Designing a minibinder against a mycobacterial ESX-1 secretion-associated protein

A phenylalanine on a loop stands out in the otherwise helical binding site of this ESX-1 secretion-associated protein from Mycobacteriaceae. The helices present further aromatic rings, aliphatic patches and several arginines. Every structure here, and every gain, loss or tie, was estimated by computation rather than measured.

Target sequence: MSKSLHLDTDEWNNHAAWWDSEADAARERLHVDDDTITEAKGAFGRLGSSSIGQEYAAALKARSEAGDRFSAFASGVASHIRRDLQSYSDTEDANSKALST

Starting 92-residue binder: MSRVLKLLEAVEELAEDLARGRVGHVRVDDLEIDPRIEDGELTISVRLGDEPEVVVKVPDDASDEEKKIALYIAALKLEVIIIEKLEKEEEQ

The predicted pose of the binder on its target:
Amino acid sequence: MSKSLHLDTDEWNNHAAWWDSEADAARERLHVDDDTITEAKGAFGRLGSSSIGQEYAAALKARSEAGDRFSAFASGVASHIRRDLQSYSDTEDANSKALST
Amino acid sequence: MSRVLKLLEAVEELAEDLARGRVGHVRVDDLEIDPRIEDGELTISVRLGDEPEVVVKVPDDASDEEKKIALYIAALKLEVIIIEKLEKEEEQ
């Protein structure tokens, strides 16, 4: 049994899981619903009618959109790694079987 | 994403001190925050490492809450730059 093949597979699975964790973190920590942005703008009263309050709402929206895009990107990377890993594992199983015969 | 989360945490810890004028130019690791007052305006400059500087301006006589919000705006804009850079780097 090859430890290096097994260890390589575990390392790639951990890397894919890390990307899923990044996607979850981006969605959980960076996303802001439109209602929440409106509430944040209004919570400061005078700020809600000022240019700084409007700039704050715009910055929150921009961050939320960037976080959403990154979350989708990170999930895609994880899926891609897992698909490649499955193909690699299938090939290695076939090669190992042929050699042991 | 840990750089982005660290930025948010650092800004939250510094906002009250900044609004009260307790701190001038501040550096924590590679984060720099530089508040300057000129001609009745508070200009807040935020930079993380080699990333582009983000600048937000608010009246010098603005409330403590408005000054904290200005710092939050600068941090939010810098977070977008970092997130988009991370995405671009991983596509290559």

The binder's second helix lay along the site, from target Phe44 and Tyr56 past Arg63 to Phe73 and Trp19, while its N-terminus lay near target Glu22 and Arg29. Each design was made from, and compared with, the best so far, called the incumbent. Substituted residues always belong to the binder, and the partners they touch to the target.

1. L5V+E91D shortened Leu5, which rested on target Arg29, and Glu91, which rested on Phe73. The design ranked about level, and the incumbent stayed. Both new side chains only grazed their partners, suggesting that these contacts contributed little.

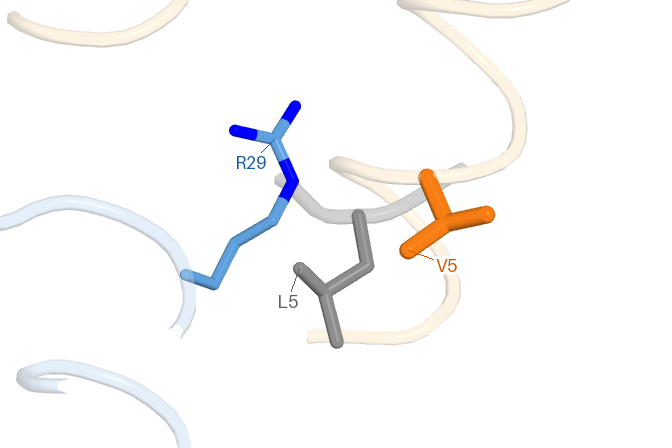
L5V beside target Arg29, with the old side chain gray, the new one orange and target residues blue. Here and below, any dashes link polar atoms that lie close in one sampled model; the text counts only contacts that most of the models share.

2. L8F enlarged Leu8, a first-helix residue that only brushed target Arg63. It was predicted to improve binding and became the incumbent. Phe8 found no stable partner, and binder Met1 lost its packing against Glu22, so the contacts did not explain the gain.

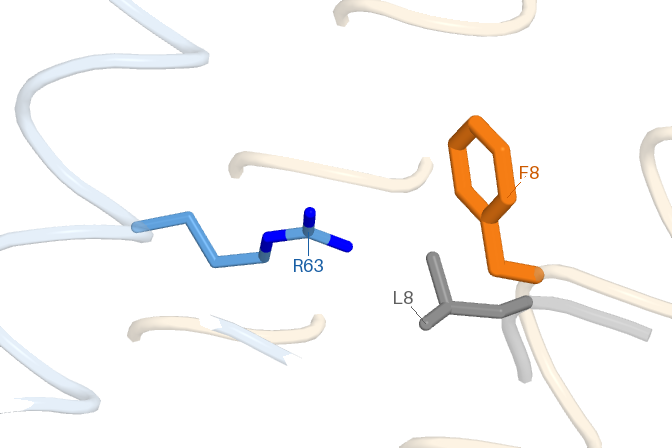
L8F with target Arg63.

3. I69T+L76D altered two second-helix residues: Ile69 lay against target Phe44 and Tyr56, and Leu76 against Tyr56, Ala59, Leu60 and Arg63. The design was superior by the score and was carried forward. Thr69 kept its partners and added Ile52. Asp76 gave up Tyr56 and Leu60 but formed a salt bridge with Arg63, displacing binder Glu79 from that role, while binder Met1 settled against Glu22, Ala25 and Ala26. A short carboxylate plausibly suited the arginine, although neither substitution was tested alone.

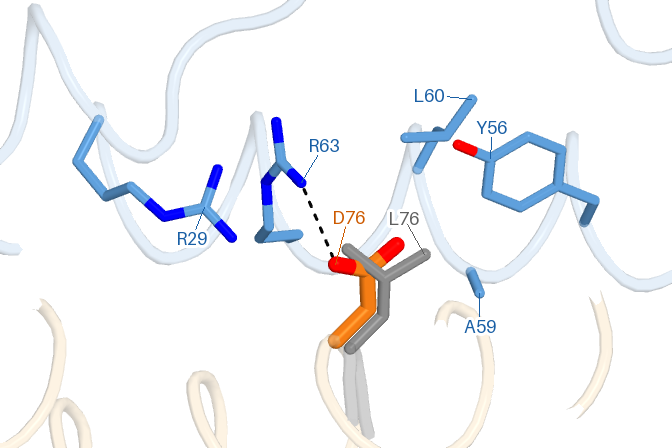
L76D among target Arg29, Tyr56, Ala59, Leu60 and Arg63.

4. E66S+D76H replaced Glu66, which touched target Phe44, and Asp76, the partner of Arg63. By the model, this design was far less likely to bind, and it was discarded. No reliable pose emerged. Histidine could not supply the negative charge for the salt bridge, a possible cause, but Ser66 may also have contributed.

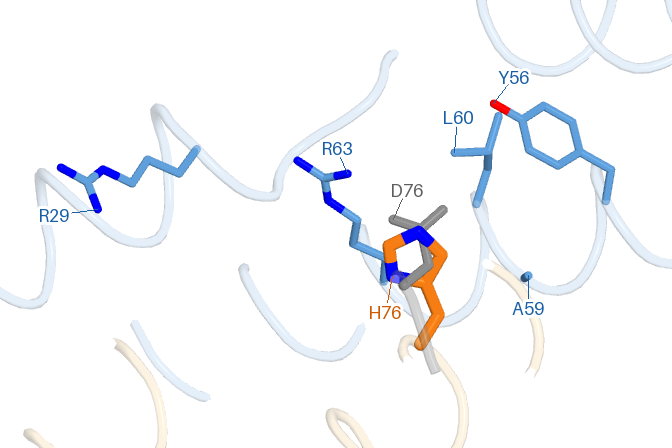
D76H among target Arg29, Tyr56, Ala59, Leu60 and Arg63.

5. V23L lengthened Val23, a loop residue without lasting target contact. The predicted effect was negative, and the incumbent held. Leu23 also stayed clear of the target, while binder Glu87 gained packing and a backbone hydrogen bond with Phe70. These contacts left the decline unexplained.

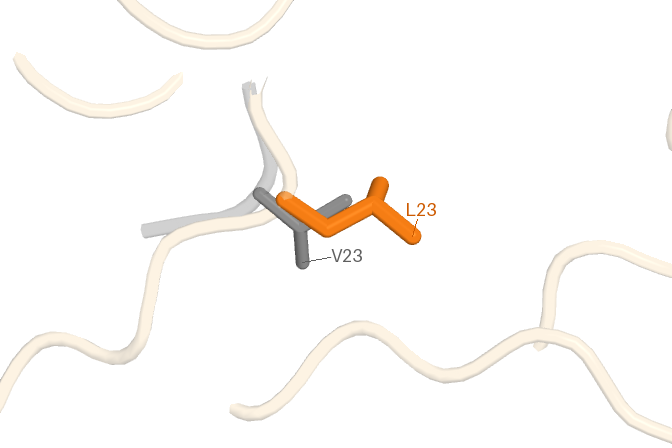
V23L, with no target residue near enough to draw.

6. F8L+E87D changed Phe8, which in this incumbent leaned on target Arg29, and Glu87, which lay against Phe73. The design ranked far worse and was dropped. The model could not place it with confidence. Both side chains had shrunk, so either might have lost hold of its partner.

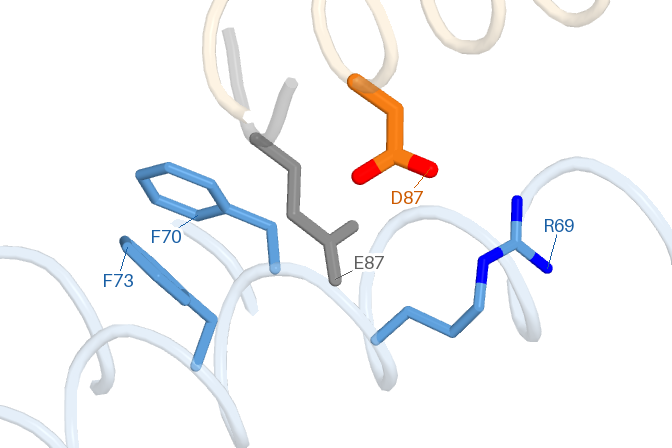
E87D near target Arg69, Phe70 and Phe73.

7. F8L+T69V again removed the ring beside target Arg29 and replaced Thr69, which nestled among Phe44, Ile52 and Tyr56. The pair was predicted to impair binding severely and was rejected. Its pose was uncertain. Valine resembles threonine in shape but lacks the hydroxyl; that loss may have mattered, though F8L was shared with design 6 and was equally suspect.

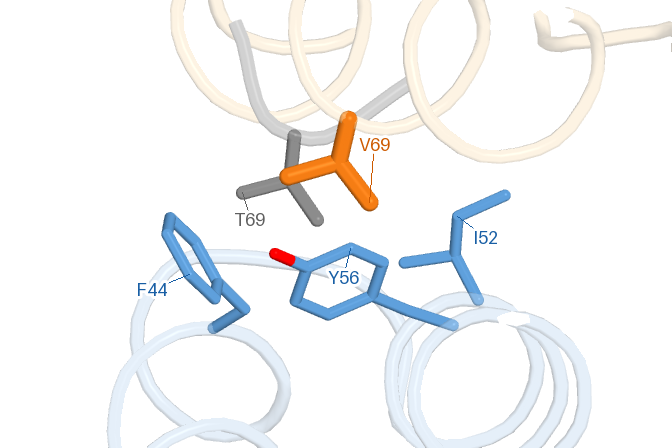
T69V among target Phe44, Ile52 and Tyr56.

8. L5K+E79D changed both Leu5, resting on target Arg29, and Glu79, which now formed a salt bridge with that arginine and touched Leu30. The design was far inferior by the score and was not kept. No dependable complex was obtained. Adding a positive charge near Arg29 while shortening its acidic partner may have upset the local pairing.

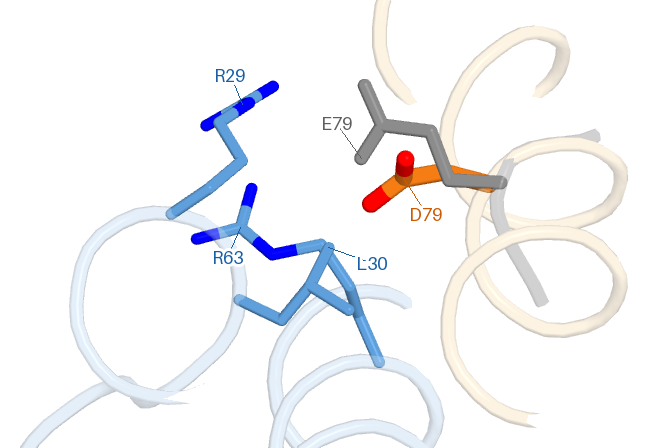
E79D laid onto the incumbent's pose, with target Arg29, Leu30 and Arg63.

9. L5I+E87D reshaped Leu5, beside target Arg29, and shortened Glu87, beside Phe73. The predicted effect was strongly negative, leaving the incumbent in place. The binding arrangement was unresolved. Because Val5 had been tolerated and E87D had also featured in design 6, aspartate's short reach seemed the likelier cause.

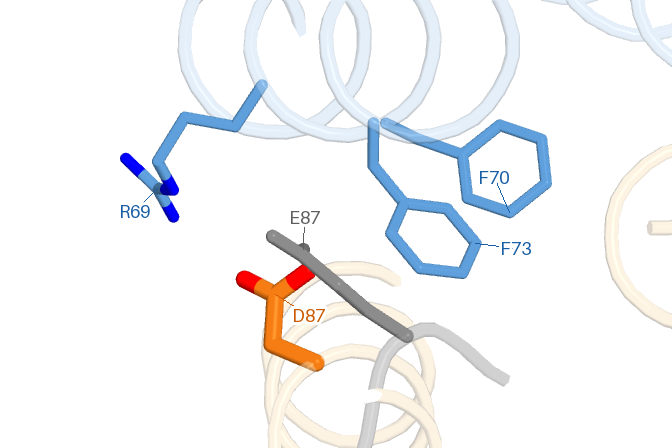
E87D with target Arg69, Phe70 and Phe73.

10. E66I+L86E made Glu66, against target Phe44, hydrophobic and put a charge in place of Leu86, which skimmed Phe70. The design ranked much worse and was set aside. It had no trustworthy pose. A carboxylate beside the Phe70 ring could have been costly, but its effect could not be separated from that of Ile66.

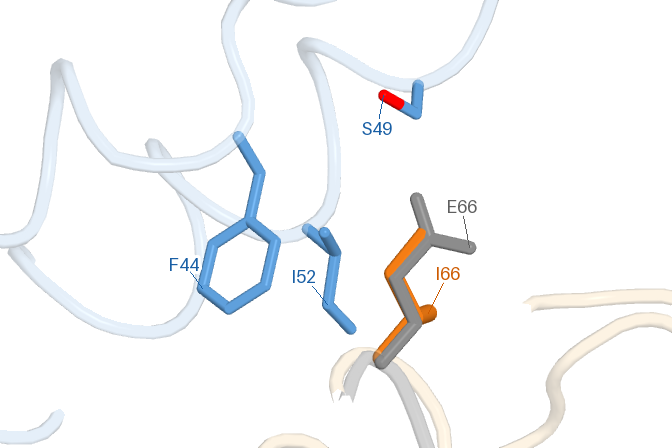
E66I superimposed on the incumbent's pose, with target Phe44, Ser49 and Ile52.

11. L5F+E90R enlarged Leu5, next to target Arg29, and reversed the charge of Glu90, which lay on Trp19 and Phe73. The model judged this design far less likely to bind, so the incumbent remained. Arg90 kept both aromatic partners and Phe5 added Ala25, but binder Met1 lost its packing on Glu22, Ala25 and Ala26. The new ring may have crowded out the methionine, though the charge reversal could also have counted.

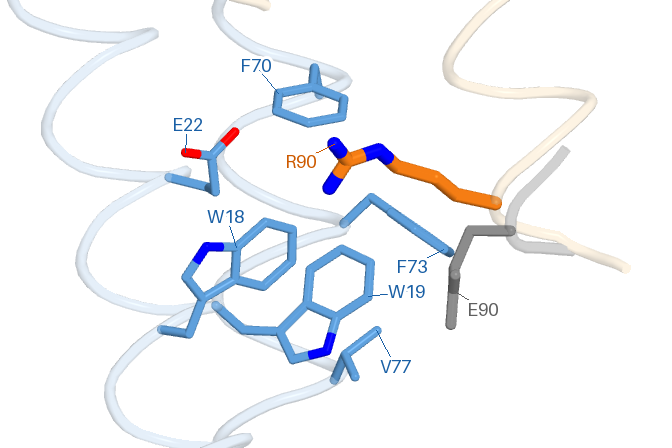
E90R among target Trp18, Trp19, Glu22, Phe70, Phe73 and Val77.

12. D76Y+E91D replaced Asp76, paired with target Arg63, and trimmed Glu91, on Phe73. The design was inferior by the score and was not adopted. Asp91 still touched Phe73. Tyr76 covered Tyr56, Ala59, Leu60 and Arg63, much as the original leucine had, and binder Glu79 returned to its salt bridge with Arg63, leaving Leu30. Since E91D had been tolerated in design 1, broader packing at position 76 was probably a poor exchange for the charge.

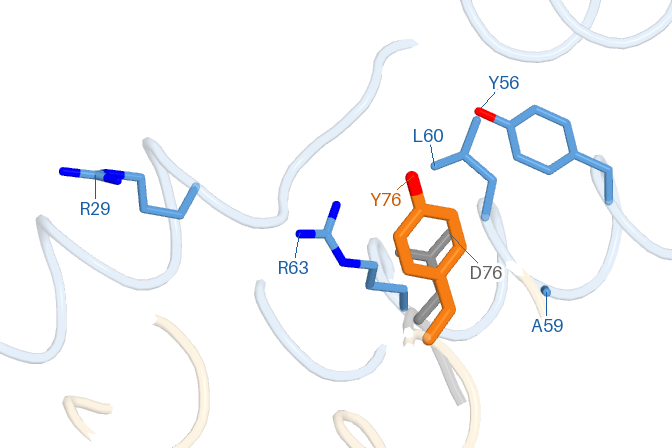
D76Y among target Arg29, Tyr56, Ala59, Leu60 and Arg63.

13. M1Y+E90L replaced Glu90, on target Trp19 and Phe73, and Met1, which made a backbone hydrogen bond with Glu22 and fitted among Glu22, Ala25, Ala26, Arg29, Leu30 and Phe70. The pair was predicted to impair binding greatly and was discarded. The model found no convincing placement. A rigid ring may have fitted poorly where flexible methionine had lain, although Leu90 could have shared the blame.

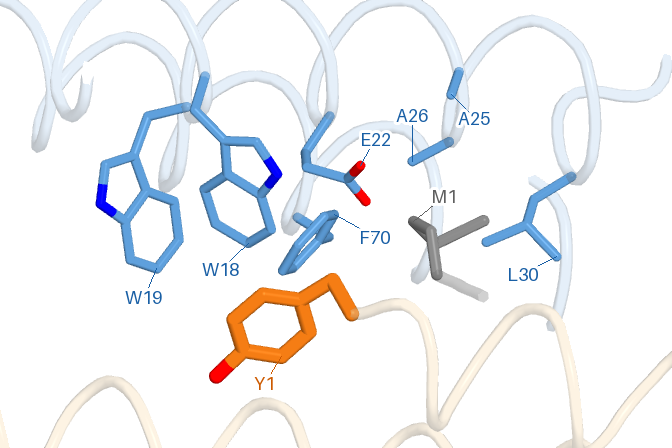
M1Y among target Trp18, Trp19, Glu22, Ala25, Ala26, Leu30 and Phe70.

14. F8Q+E87M exchanged Phe8, on target Arg29, for an amide and Glu87, on Phe73, for a thioether. The design ranked better and became the incumbent. Gln8 still lay against Arg29 and added a hydrogen bond to its backbone, while Met87 spread across Arg69, Phe70 and Phe73. A long, nonpolar chain plausibly suited these rings better than an acid, but either substitution could have supplied the gain.

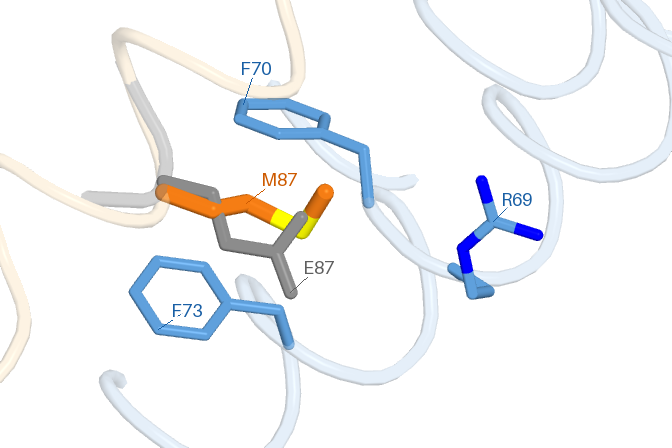
E87M with target Arg69, Phe70 and Phe73.

15. L5R+K77R placed arginines at Leu5, now only grazing target Arg29, and Lys77, which had no regular partner. The predicted effect was neutral, and neither was retained. Arg77 formed a salt bridge with Glu55, and binder Gln8 gained a hydrogen bond to Arg29. Arg5, however, pressed a like charge against Arg29, perhaps offsetting these additions.

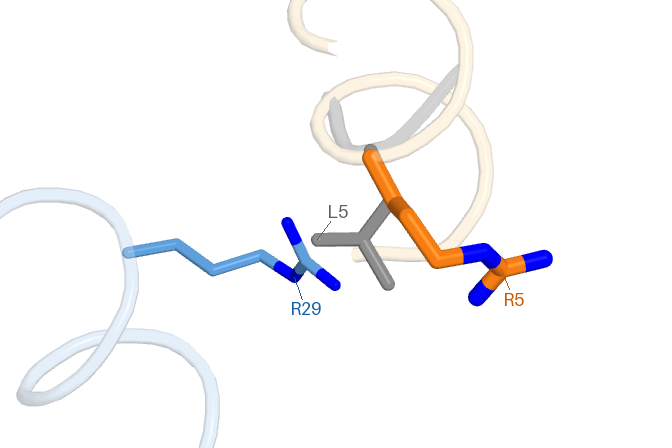
L5R beside target Arg29.

16. E65R reversed the charge of Glu65, a second-helix residue touching target Phe44. The design ranked about the same, so the incumbent stood. Arg65 made no persistent contact, implying that this packing was dispensable.

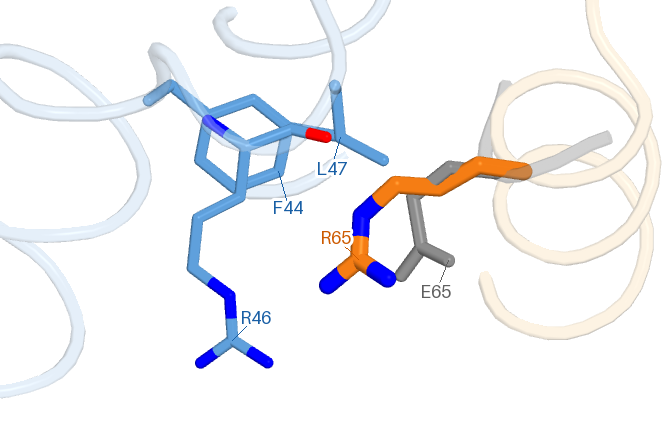
E65R near target Phe44, Arg46 and Leu47.

17. Y72W enlarged Tyr72, which lay against target Tyr56. The design was comparable by the score, and tyrosine was kept. Trp72 met the same partner and no other, so the larger ring apparently offered nothing extra.

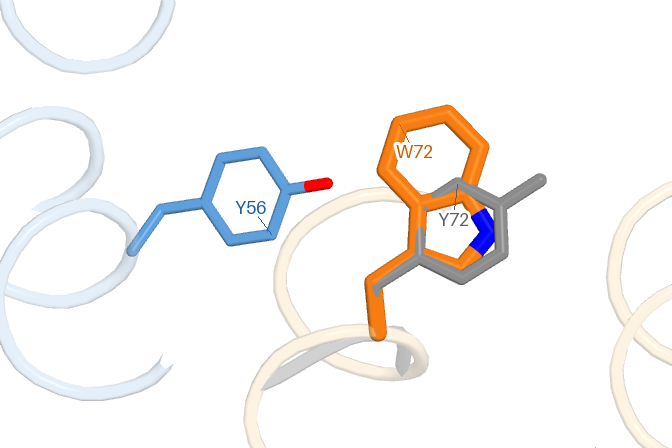
Y72W against target Tyr56.

18. L5R+G24S changed Leu5, at the edge of target Arg29, and Gly24, a loop residue with no stable target contact. By the model, the design was about as likely to bind, and the incumbent stayed. Ser24 found no partner. Arg5 again brought its charge close to Arg29, while binder Val4 gained packing and Gln8 a hydrogen bond there. The tie, reached without Arg77, suggested that any repulsion was mild or compensated.

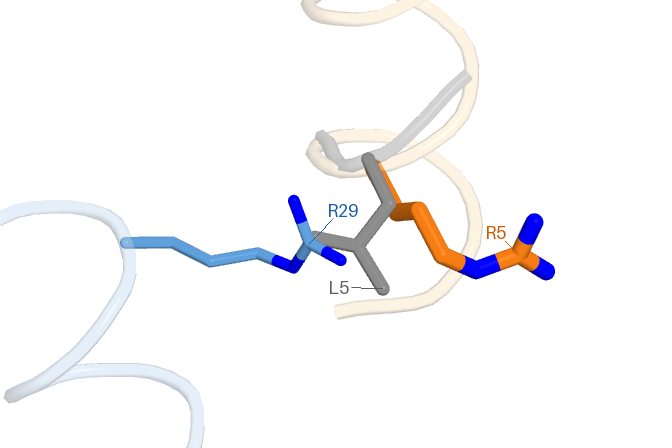
L5R with target Arg29.

19. E65R+E66T replaced Glu65 and Glu66, both resting on target Phe44. The pair was predicted to leave binding essentially unchanged and was not carried forward. Arg65 touched Phe44 and hydrogen-bonded to the Ala43 backbone, while Thr66 shifted to Ile52. Neither acid, it seemed, was essential beside this loop.

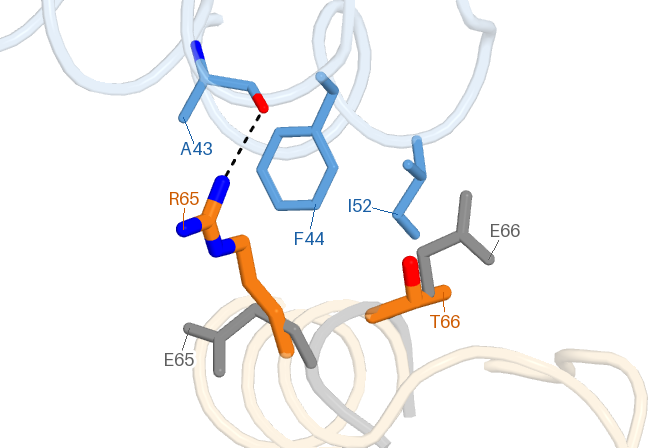
E65R+E66T near target Ala43, Phe44 and Ile52.

The best overall was design 14, which carried L8Q+I69T+L76D+E87M relative to the start. It ranked far better than the starting binder, and its interface was predicted with confidence.

Final sequence: MSRVLKLQEAVEELAEDLARGRVGHVRVDDLEIDPRIEDGELTISVRLGDEPEVVVKVPDDASDEEKKTALYIAADKLEVIIIEKLMKEEEQ

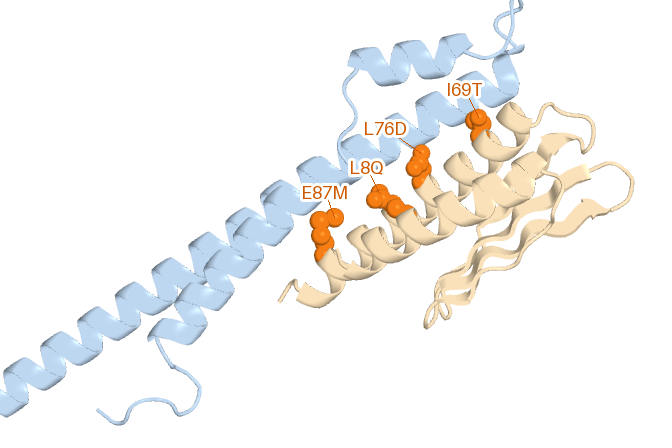
The whole final complex, with the target pale blue, the binder pale orange and side chains that differ from the start as orange spheres.

The predictions favored a helix matching the alternating nonpolar and charged patches of this target. Binder Thr69, Tyr72 and Ile73 covered the region around target Phe44, Ile52 and Tyr56. Acids at binder positions 76 and 84 paired with target Arg63 and Arg69, while binder Val80 and Ile83 supplied aliphatic packing between them. A long, flexible, nonpolar residue at binder position 87 met target Phe70 and Phe73, flanked by binder Leu86 and Glu90. Alongside, binder Met1 filled the stretch from target Glu22 to Leu30, and an amide at binder position 8 bonded to the target Arg29 backbone.

The predictions disfavored rings at binder positions 1, 5 and 76, aspartate at 79 or 87, a return to leucine at 8, and loss of the acid at 90. All of these cautions, like the preferred residues at 8, 69, 76 and 87, rested on paired substitutions. Leucine at 23 was unfavorable on its own, while arginine at 65, tryptophan at 72 and the design with an added salt bridge to target Glu55 brought no predicted advantage.